Target, AraC-type arabinose-binding/dimerisation domain-containing protein: MIDLKIKHHFSGREYAKEMTLPARHYAETHSHNFDHLSILARGTVTVTIDGVEEMHVGPTCITIRAGQVHHIEALTDSVWFCVHAHEGTDPDKVDSVLIKEA

Starting nanobody, numbered sequentially along its chain: QVQLVESGGGLVQPGGSLRLSCAASGFTFSKQDMNWVRQPPGKGLEWVSGIYYKPGFQTYADSVEGRFTIIRDNDKKMVYLQMTSLKTEDTAVYYCAREDKEYSGGGEIPLEVEGQGTQVTVSS

A model of the two together, with the target as the first chain:
Amino acid sequence: MIDLKIKHHFSGREYAKEMTLPARHYAETHSHNFDHLSILARGTVTVTIDGVEEMHVGPTCITIRAGQVHHIEALTDSVWFCVHAHEGTDPDKVDSVLIKEA
Amino acid sequence: QVQLVESGGGLVQPGGSLRLSCAASGFTFSKQDMNWVRQPPGKGLEWVSGIYYKPGFQTYADSVEGRFTIIRDNDKKMVYLQMTSLKTEDTAVYYCAREDKEYSGGGEIPLEVEGQGTQVTVSS
Repeated sequence: MIDLKIKHHFSGREYAKEMTLPARHYAETHSHNFDHLSILARGTVTVTIDGVEEMHVGPTCITIRAGQVHHIEALTDSVWFCVHAHEGTDPDKVDSVLIKEA
Repeated sequence: QVQLVESGGGLVQPGGSLRLSCAASGFTFSKQDMNWVRQPPGKGLEWVSGIYYKPGFQTYADSVEGRFTIIRDNDKKMVYLQMTSLKTEDTAVYYCAREDKEYSGGGEIPLEVEGQGTQVTVSS
């Protein structure tokens, strides 16, 4: 399993999960209960959603719809953030609220 | 059946140039990212360069950036590596490789080495 070096950022109204993916590595993300923003802060990745692959060059922002799982491949060293509306501040509980259970 | 056939290697002096070729068959070449990897004597494989299947994006290892150029020709199903300013450290067997798309979870993107490679020797 890859270590995404997750950092959690809480404002009291938003949550940002910061993730780092080295060049020539890939990750699959969990589906979520709500639409959220994905910000590619640095790097070049490809993102595959529902079998459709698109290249993104940071800095850029895309919307991920609720229930979508996406496959990310880093073409260069990359950092991205998943940003959610969220009023909690507990990093141990945030995934239980945001991630869609099967 | 997937085949990747590398050619164009040889013996060159430091500072010299070579162009490597890779002929591909047995898969949809125009939808496949292609890469060059190399194996220096007594060492494991190291990634050299990659080219995305859509035009306009290439990447290089730091050790070769500015000296090597990766090129693809989808009509001929060919990948090339134009090498210039060669150094003794570039001595290796060079392979072209495609990304293996059968993966899950997360990790390093697996590259499939299919051919016998082509030897590049840089020596005075």

All structures and binding outcomes here come from computation, not from measurement.

## Trial 1

Problem: The starting nanobody is the baseline. How does it respond to F57→Y, G107→E and P110→L?

Solution: Predicted binding is weaker. In the baseline, binder F57 rests against target T44, M55 and L75, while binder G107 forms a backbone hydrogen bond with target Y26, which binder P110 grazes. The variant cannot be placed reliably, so no single edit can be blamed.

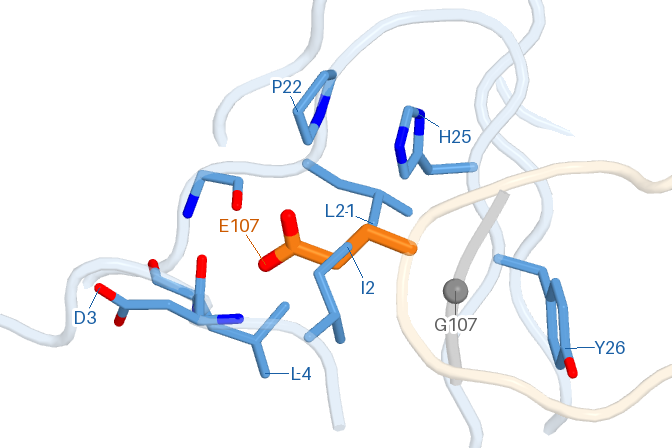
G107→E overlaid on the baseline pose near target H25 and Y26, with the old residue gray, the new one orange and target residues blue. Each close-up shows one of several predicted models, with close polar atoms joined by dashes; the text counts only contacts that most of the models share.

## Trial 2

Problem: What follows from Y103→T, G105→Y and G107→M, all in CDR3, the third binding loop?

Solution: The predicted effect is negative. Binder G105 and G107 originally pair with the backbone of target E28 and Y26. Bulky side chains might obstruct this pairing, but the new pose is uncertain, and the loss of binder Y103 could also matter.

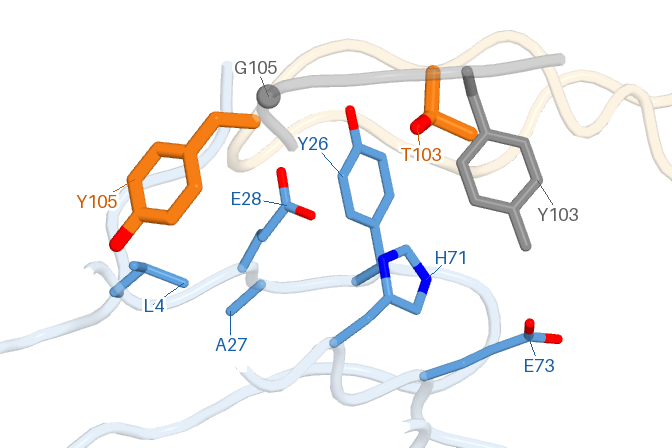
G105→Y and Y103→T beside target Y26, E28, H71 and E73.

## Trial 3

Problem: What does Y103→N do alone?

Solution: It is predicted to be harmful. Binder Y103 lies against target Y26 and H71 and hydrogen-bonds to H71 and E73. Asparagine is probably too short to cover those rings, though no dependable pose confirms this.

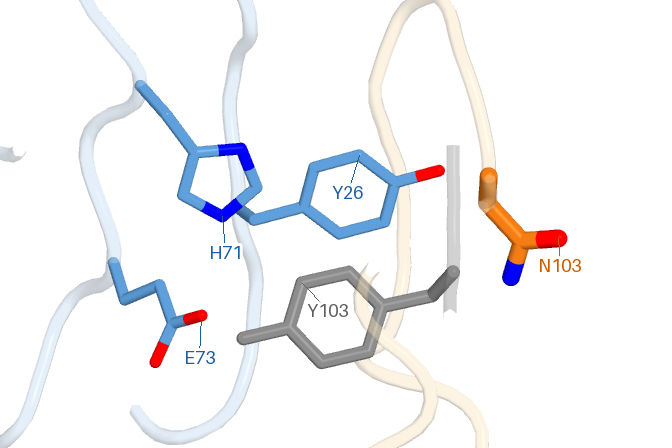
Y103→N with target Y26, H71 and E73.

## Trial 4

Problem: How do F57→H, E108→L and I109→S fare together?

Solution: The variant is less likely to bind, by the model. Binder E108 originally touches target H25, and binder I109 nestles among target R24, H25, Y26 and E73. Serine would give up much of that nonpolar contact, but with three edits and no settled pose, the cause stays open.

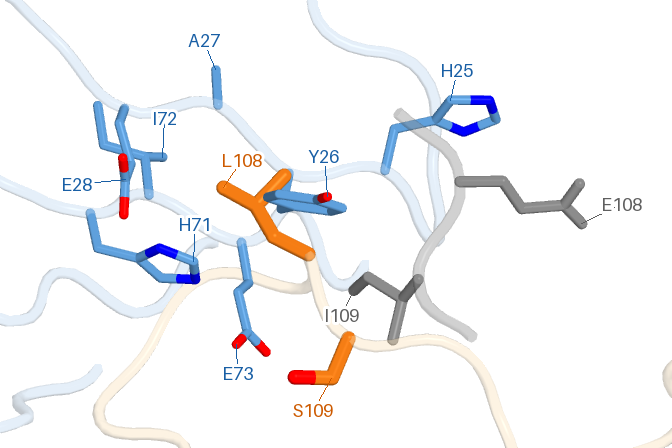
E108→L and I109→S overlaid on the baseline pose near target H25, Y26 and E73.

## Trial 5

Problem: What is the effect of I109→T by itself?

Solution: Predicted binding weakens. Threonine branches like isoleucine and could in principle keep the backbone bond to target R24, yet no reliable pose emerges. Its hydroxyl may be a poor match for a spot beside target H25 and Y26 that previously held only hydrocarbon.

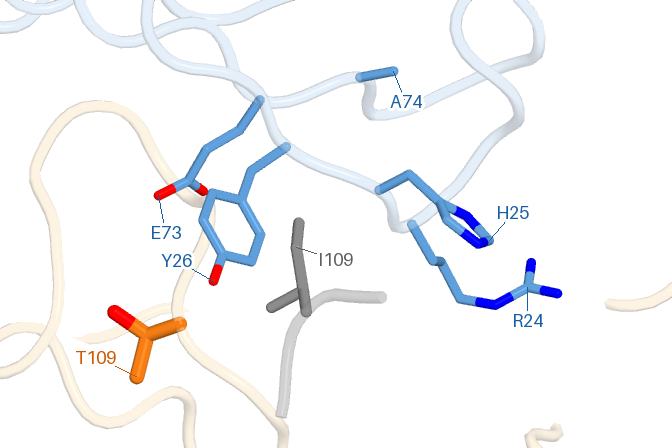
I109→T overlaid on the baseline pose among target R24, H25, Y26 and E73.

## Trial 6

Problem: How does S104→V, in CDR3, compare with the baseline?

Solution: It is predicted to be harmless, with no gain, and is not kept. The hydrogen bond from binder S104 to target Y26 involves backbone, so the side chain may matter little. Valine's own contacts are unresolved.

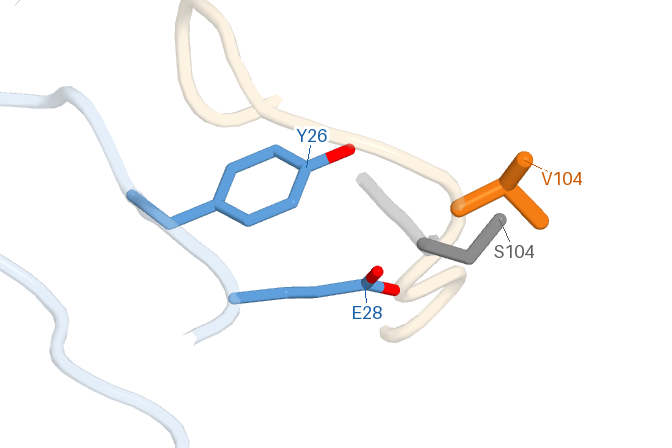
S104→V near target Y26 and E28.

## Trial 7

Problem: What happens with G106→I, E108→Q and I109→Y?

Solution: The predicted effect is negative. Binder G106 only brushes the target, whereas binder I109 fits against target R24, H25, Y26 and E73. Tyrosine may be too large for that space, although the variant has no trustworthy pose and the edits are not separated.

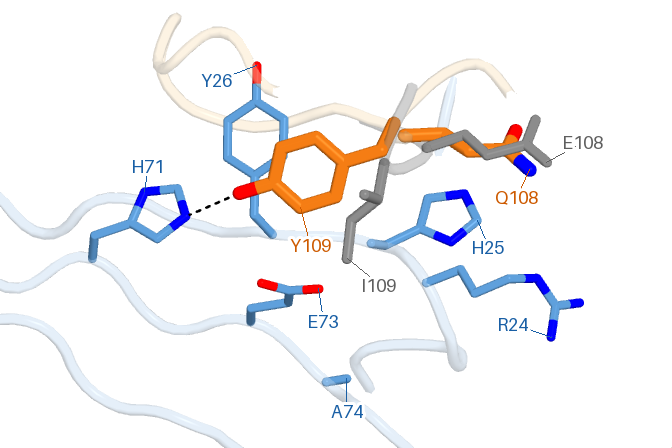
I109→Y and E108→Q beside target R24, H25, Y26 and E73.

## Trial 8

Problem: Where do Y53→N, G105→M and E108→N leave the design?

Solution: It is less likely to bind, by the model. In the baseline, binder Y53 skims target E53, binder G105 pairs with target E28, and binder E108 meets target H25. The new contacts are unknown, but methionine may restrict a backbone shape that glycine allows.

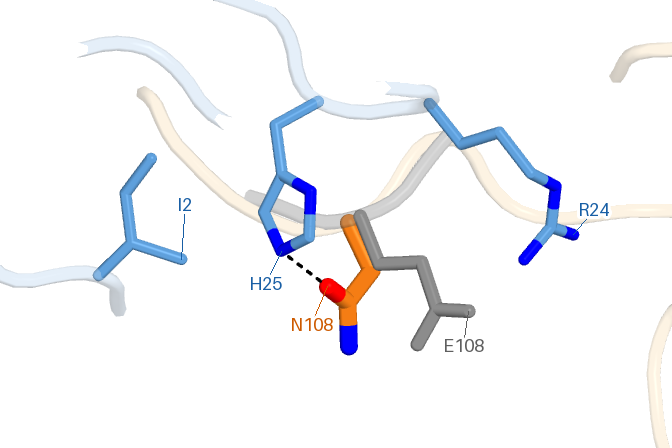
E108→N near target I2, R24 and H25.

## Trial 9

Problem: What comes of Y52→N, S104→E and E108→N?

Solution: The set is predicted to be harmful. Binder Y52, in the second binding loop, CDR2, leans on target T46 and M55 and hydrogen-bonds to target E53. Asparagine may not reach them, and binder E104 could repel target E28. Without a firm pose, both ideas are tentative.

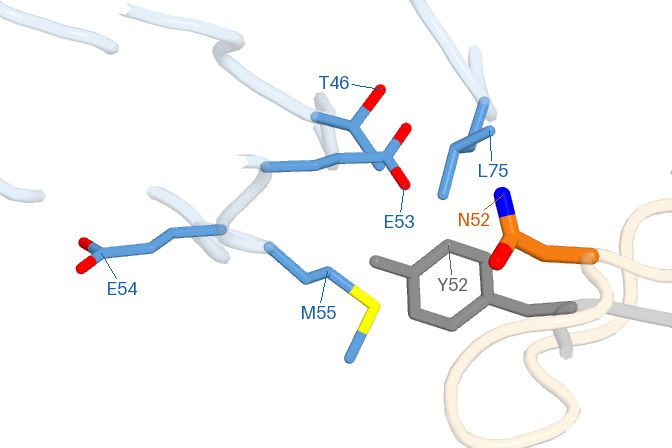
Y52→N with target T46, E53, M55 and L75.

## Trial 10

Problem: How does E99→H, at the start of CDR3, affect the design?

Solution: Predicted binding is about the same, so the starting design remains the baseline. Binder E99 sits near the like charge of target E73, and histidine replaces that pairing with a hydrogen bond. Binder Y52 also gains contact with target L75. The contacts do not explain why no benefit follows.

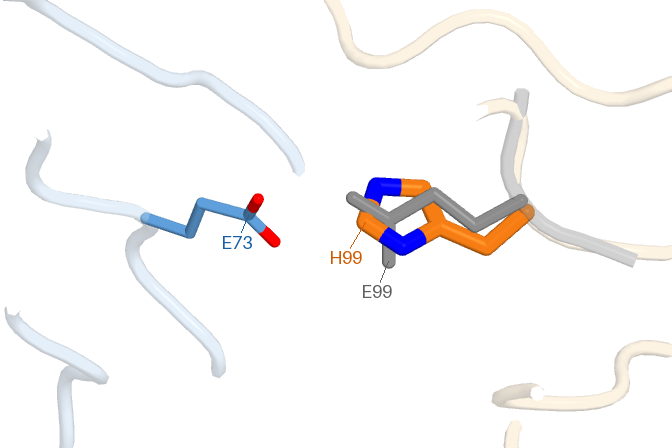
E99→H next to target E73.

## Trial 11

Problem: What does G106→V do in the middle of CDR3?

Solution: It is predicted to be helpful, and the variant becomes the baseline. Glycine only grazes target M1, I2, Y26 and A27, whereas valine settles against target I2, L4 and A27. Covering this nonpolar patch apparently outweighs the loss of the hydrogen bond between binder Y52 and target E53.

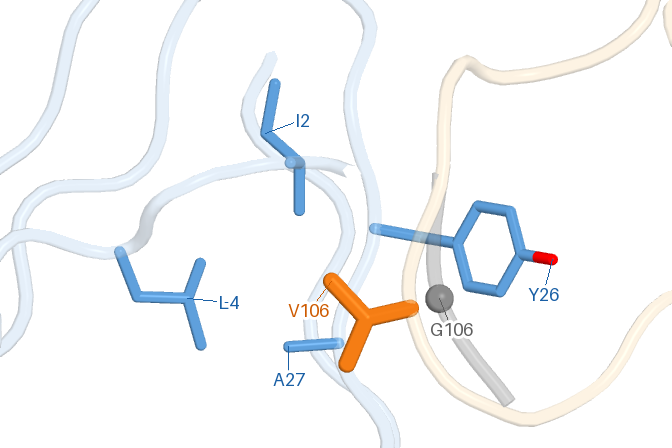
G106→V among target I2, L4, Y26 and A27.

## Trial 12

Problem: With binder V106 in place, what is the effect of Y103→K?

Solution: The predicted effect is neutral, and tyrosine stays. Lysine still lies along target Y26 and H71, and a salt bridge to target E73 replaces tyrosine's hydrogen bonds. Binder Y52 regains its bond to target E53. A long chain with a charged tip seems able to stand in for the ring, unlike the shorter asparagine.

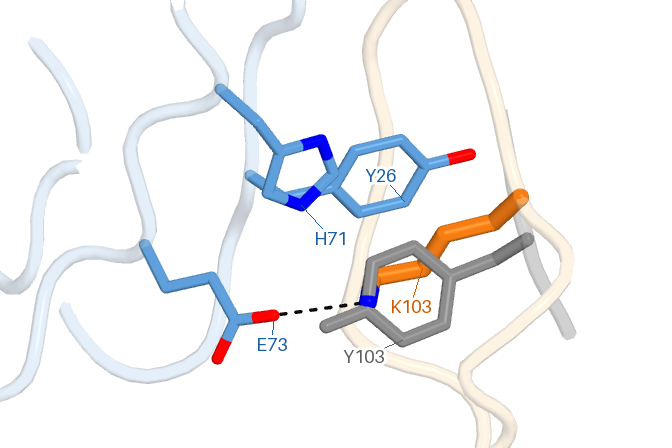
Y103→K with target Y26, H71 and E73.

## Trial 13

Problem: How do V106→G, G107→R and E108→L change the prediction?

Solution: Predicted binding is far weaker, with no reliable pose. The edits remove the valine covering target I2, L4 and A27, and the glutamate that now forms a salt bridge with target R24. Arginine might also disturb backbone pairing with target Y26. Their separate shares are unknown.

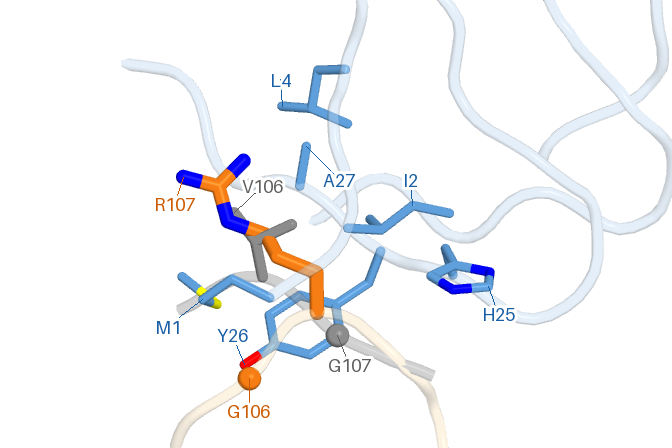
G107→R and V106→G near target I2, L4, H25, Y26 and A27.

## Trial 14

Problem: What results from F57→A, Y103→R and G105→E?

Solution: The variant is much less likely to bind, by the model. Its placement is uncertain, but alanine would shed the contact of binder F57 with target T44 and L75, and binder E105 would bring negative charge toward target E28. Since lysine is tolerated at binder position 103, arginine may be the lesser problem.

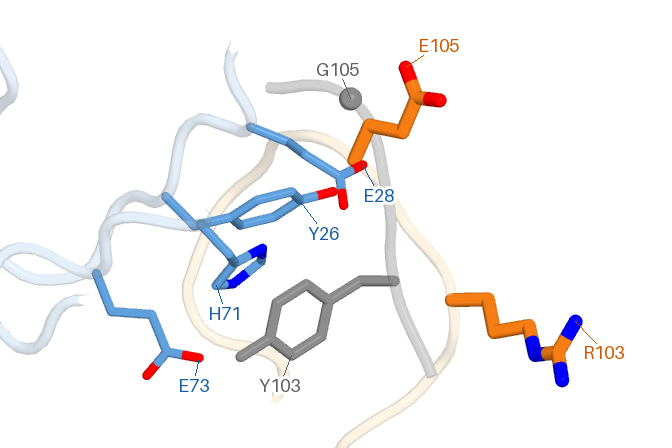
Y103→R and G105→E overlaid on the baseline pose near target Y26, E28, H71 and E73.

## Trial 15

Problem: How does the baseline respond to P55→T, V106→S and I109→V?

Solution: Predicted binding is far stronger, and all three edits carry forward. Binder T55 reaches target M55, where proline had no steady contact. Binder V109 keeps isoleucine's contacts and adds another hydrogen bond involving backbone with target R24. Binder S106 retains target A27 but gives up I2 and L4. Elsewhere, binder Y52 bonds to target E53 again, and binder L111 meets target R24.

Removing proline may let CDR2 adjust, and valine may seat CDR3 more closely while staying nonpolar. No edit is isolated, so the gain belongs to the set.

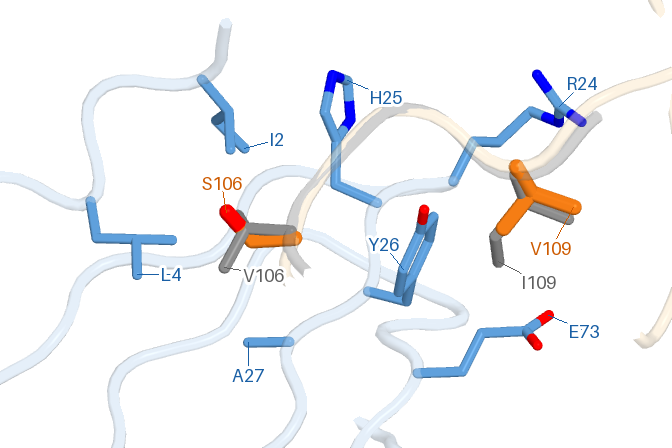
I109→V and V106→S beside target R24, H25, Y26, A27 and E73.

## Trial 16

Problem: What follows from F57→L, G105→M and V109→N?

Solution: The predicted effect is strongly negative. In the baseline, binder F57 spans target T44, M55, L75 and T76, while binder G105 and V109 pair with target E28 and R24. The variant's pose is unresolved. A polar residue at binder position 109 is one plausible cause, echoing I109→T.

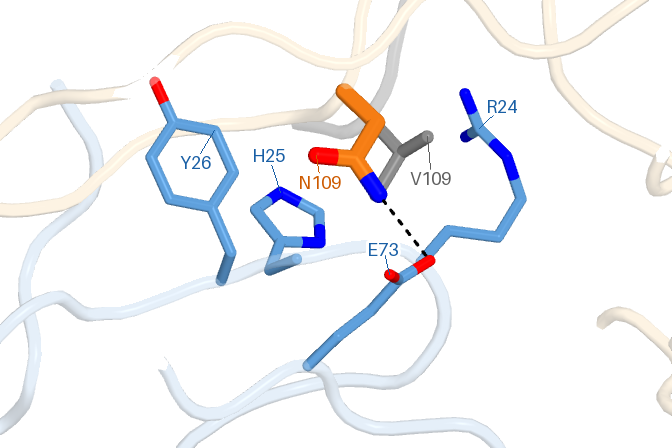
V109→N among target R24, H25, Y26 and E73.

## Trial 17

Problem: How do T59→M, S104→L and G107→W fare?

Solution: They are predicted to be very harmful. Beforehand, binder T59 touches target L75, and binder S104 and G107 both hydrogen-bond to target Y26. Tryptophan may not fit where glycine brings the backbones together, but there is no dependable pose, and the other edits may contribute.

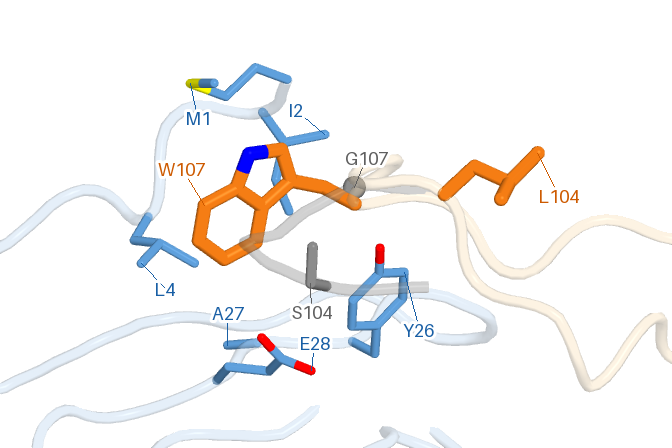
G107→W and S104→L near target I2, L4, Y26 and E28.

## Trial 18

Problem: What does Y103→K do on the present baseline?

Solution: It is again predicted to be harmless, with no advantage, and is not adopted. Lysine keeps contact with target Y26, loses target H71, and trades a hydrogen bond to target E73 for a salt bridge. These changes appear to balance.

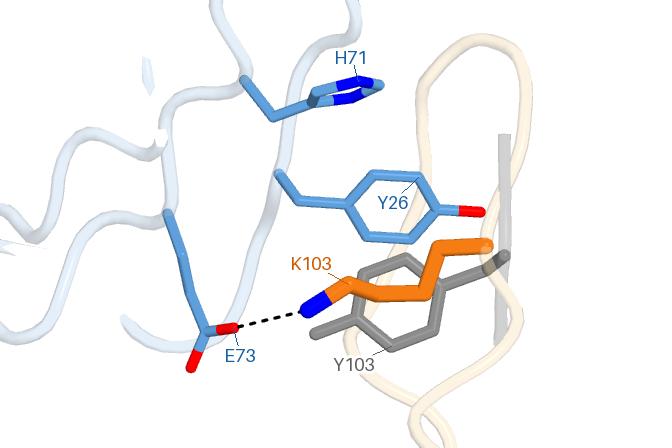
Y103→K beside target Y26, H71 and E73.

## Trial 19

Problem: What happens with Q32→Y and D33→S, in the first binding loop, together with S104→K?

Solution: The variant is more likely to bind, by the model, and all three edits are kept. Binder D33 sits near the like charge of target E73, so serine may relieve repulsion, although neither binder S33 nor Y32 makes steady contact. Binder K104 preserves the backbone hydrogen bond to target Y26, and its charge may suit nearby target E28. The edits cannot be credited individually.

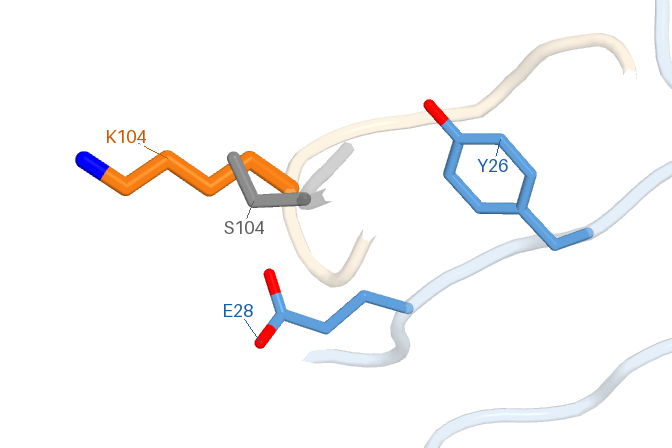
S104→K near target Y26 and E28.

## What the predictions favor

The best design overall carries Q32→Y, D33→S, P55→T, S104→K, G106→S and I109→V. Its predicted binding is far stronger than that of the start, with moderate confidence in the modelled interface.

Final sequence: QVQLVESGGGLVQPGGSLRLSCAASGFTFSKYSMNWVRQPPGKGLEWVSGIYYKTGFQTYADSVEGRFTIIRDNDKKMVYLQMTSLKTEDTAVYYCAREDKEYKGSGEVPLEVEGQGTQVTVSS

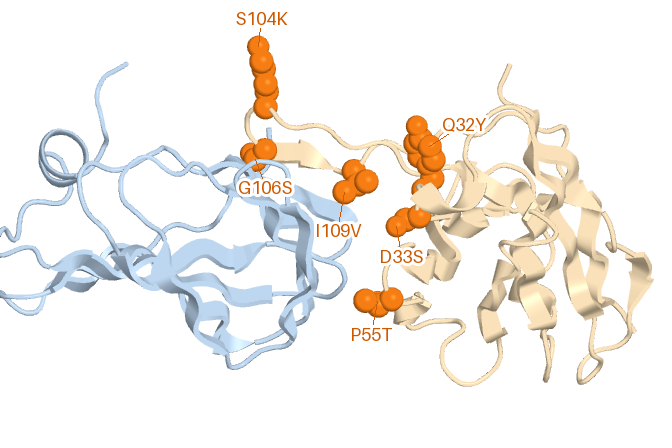
The whole final complex, with the target pale blue, the binder pale orange and side chains that differ from the start as orange spheres.

The predictions favor a CDR3 that pairs its backbone with the target strand from R24 to E28, through binder positions 105, 107 and 109. Glycine is the safest choice at 105 and 107, though its replacements all come with other edits. Binder position 109 suits a branched, nonpolar valine or isoleucine. Position 103 accepts tyrosine or lysine, both long enough to reach target Y26 and E73, while 104 appears tolerant. At binder position 106, valine is predicted to improve on glycine, and serine serves in the best design.

Around this core, the favored design keeps aromatic binder Y52 and F57 over target M55 and L75, with binder T55 alongside. Its charges are largely complementary: binder E108 pairs with target R24, and binder K101 with target E53 and E73. Removing a nearby like charge does not guarantee a predicted gain, as E99→H shows.

The predictions disfavor a short polar residue at binder position 103 and a polar one at 109. On the less certain evidence of combined edits, they also disfavor bulk at 105, 107 or 109 and loss of the aromatic residues at 52 and 57.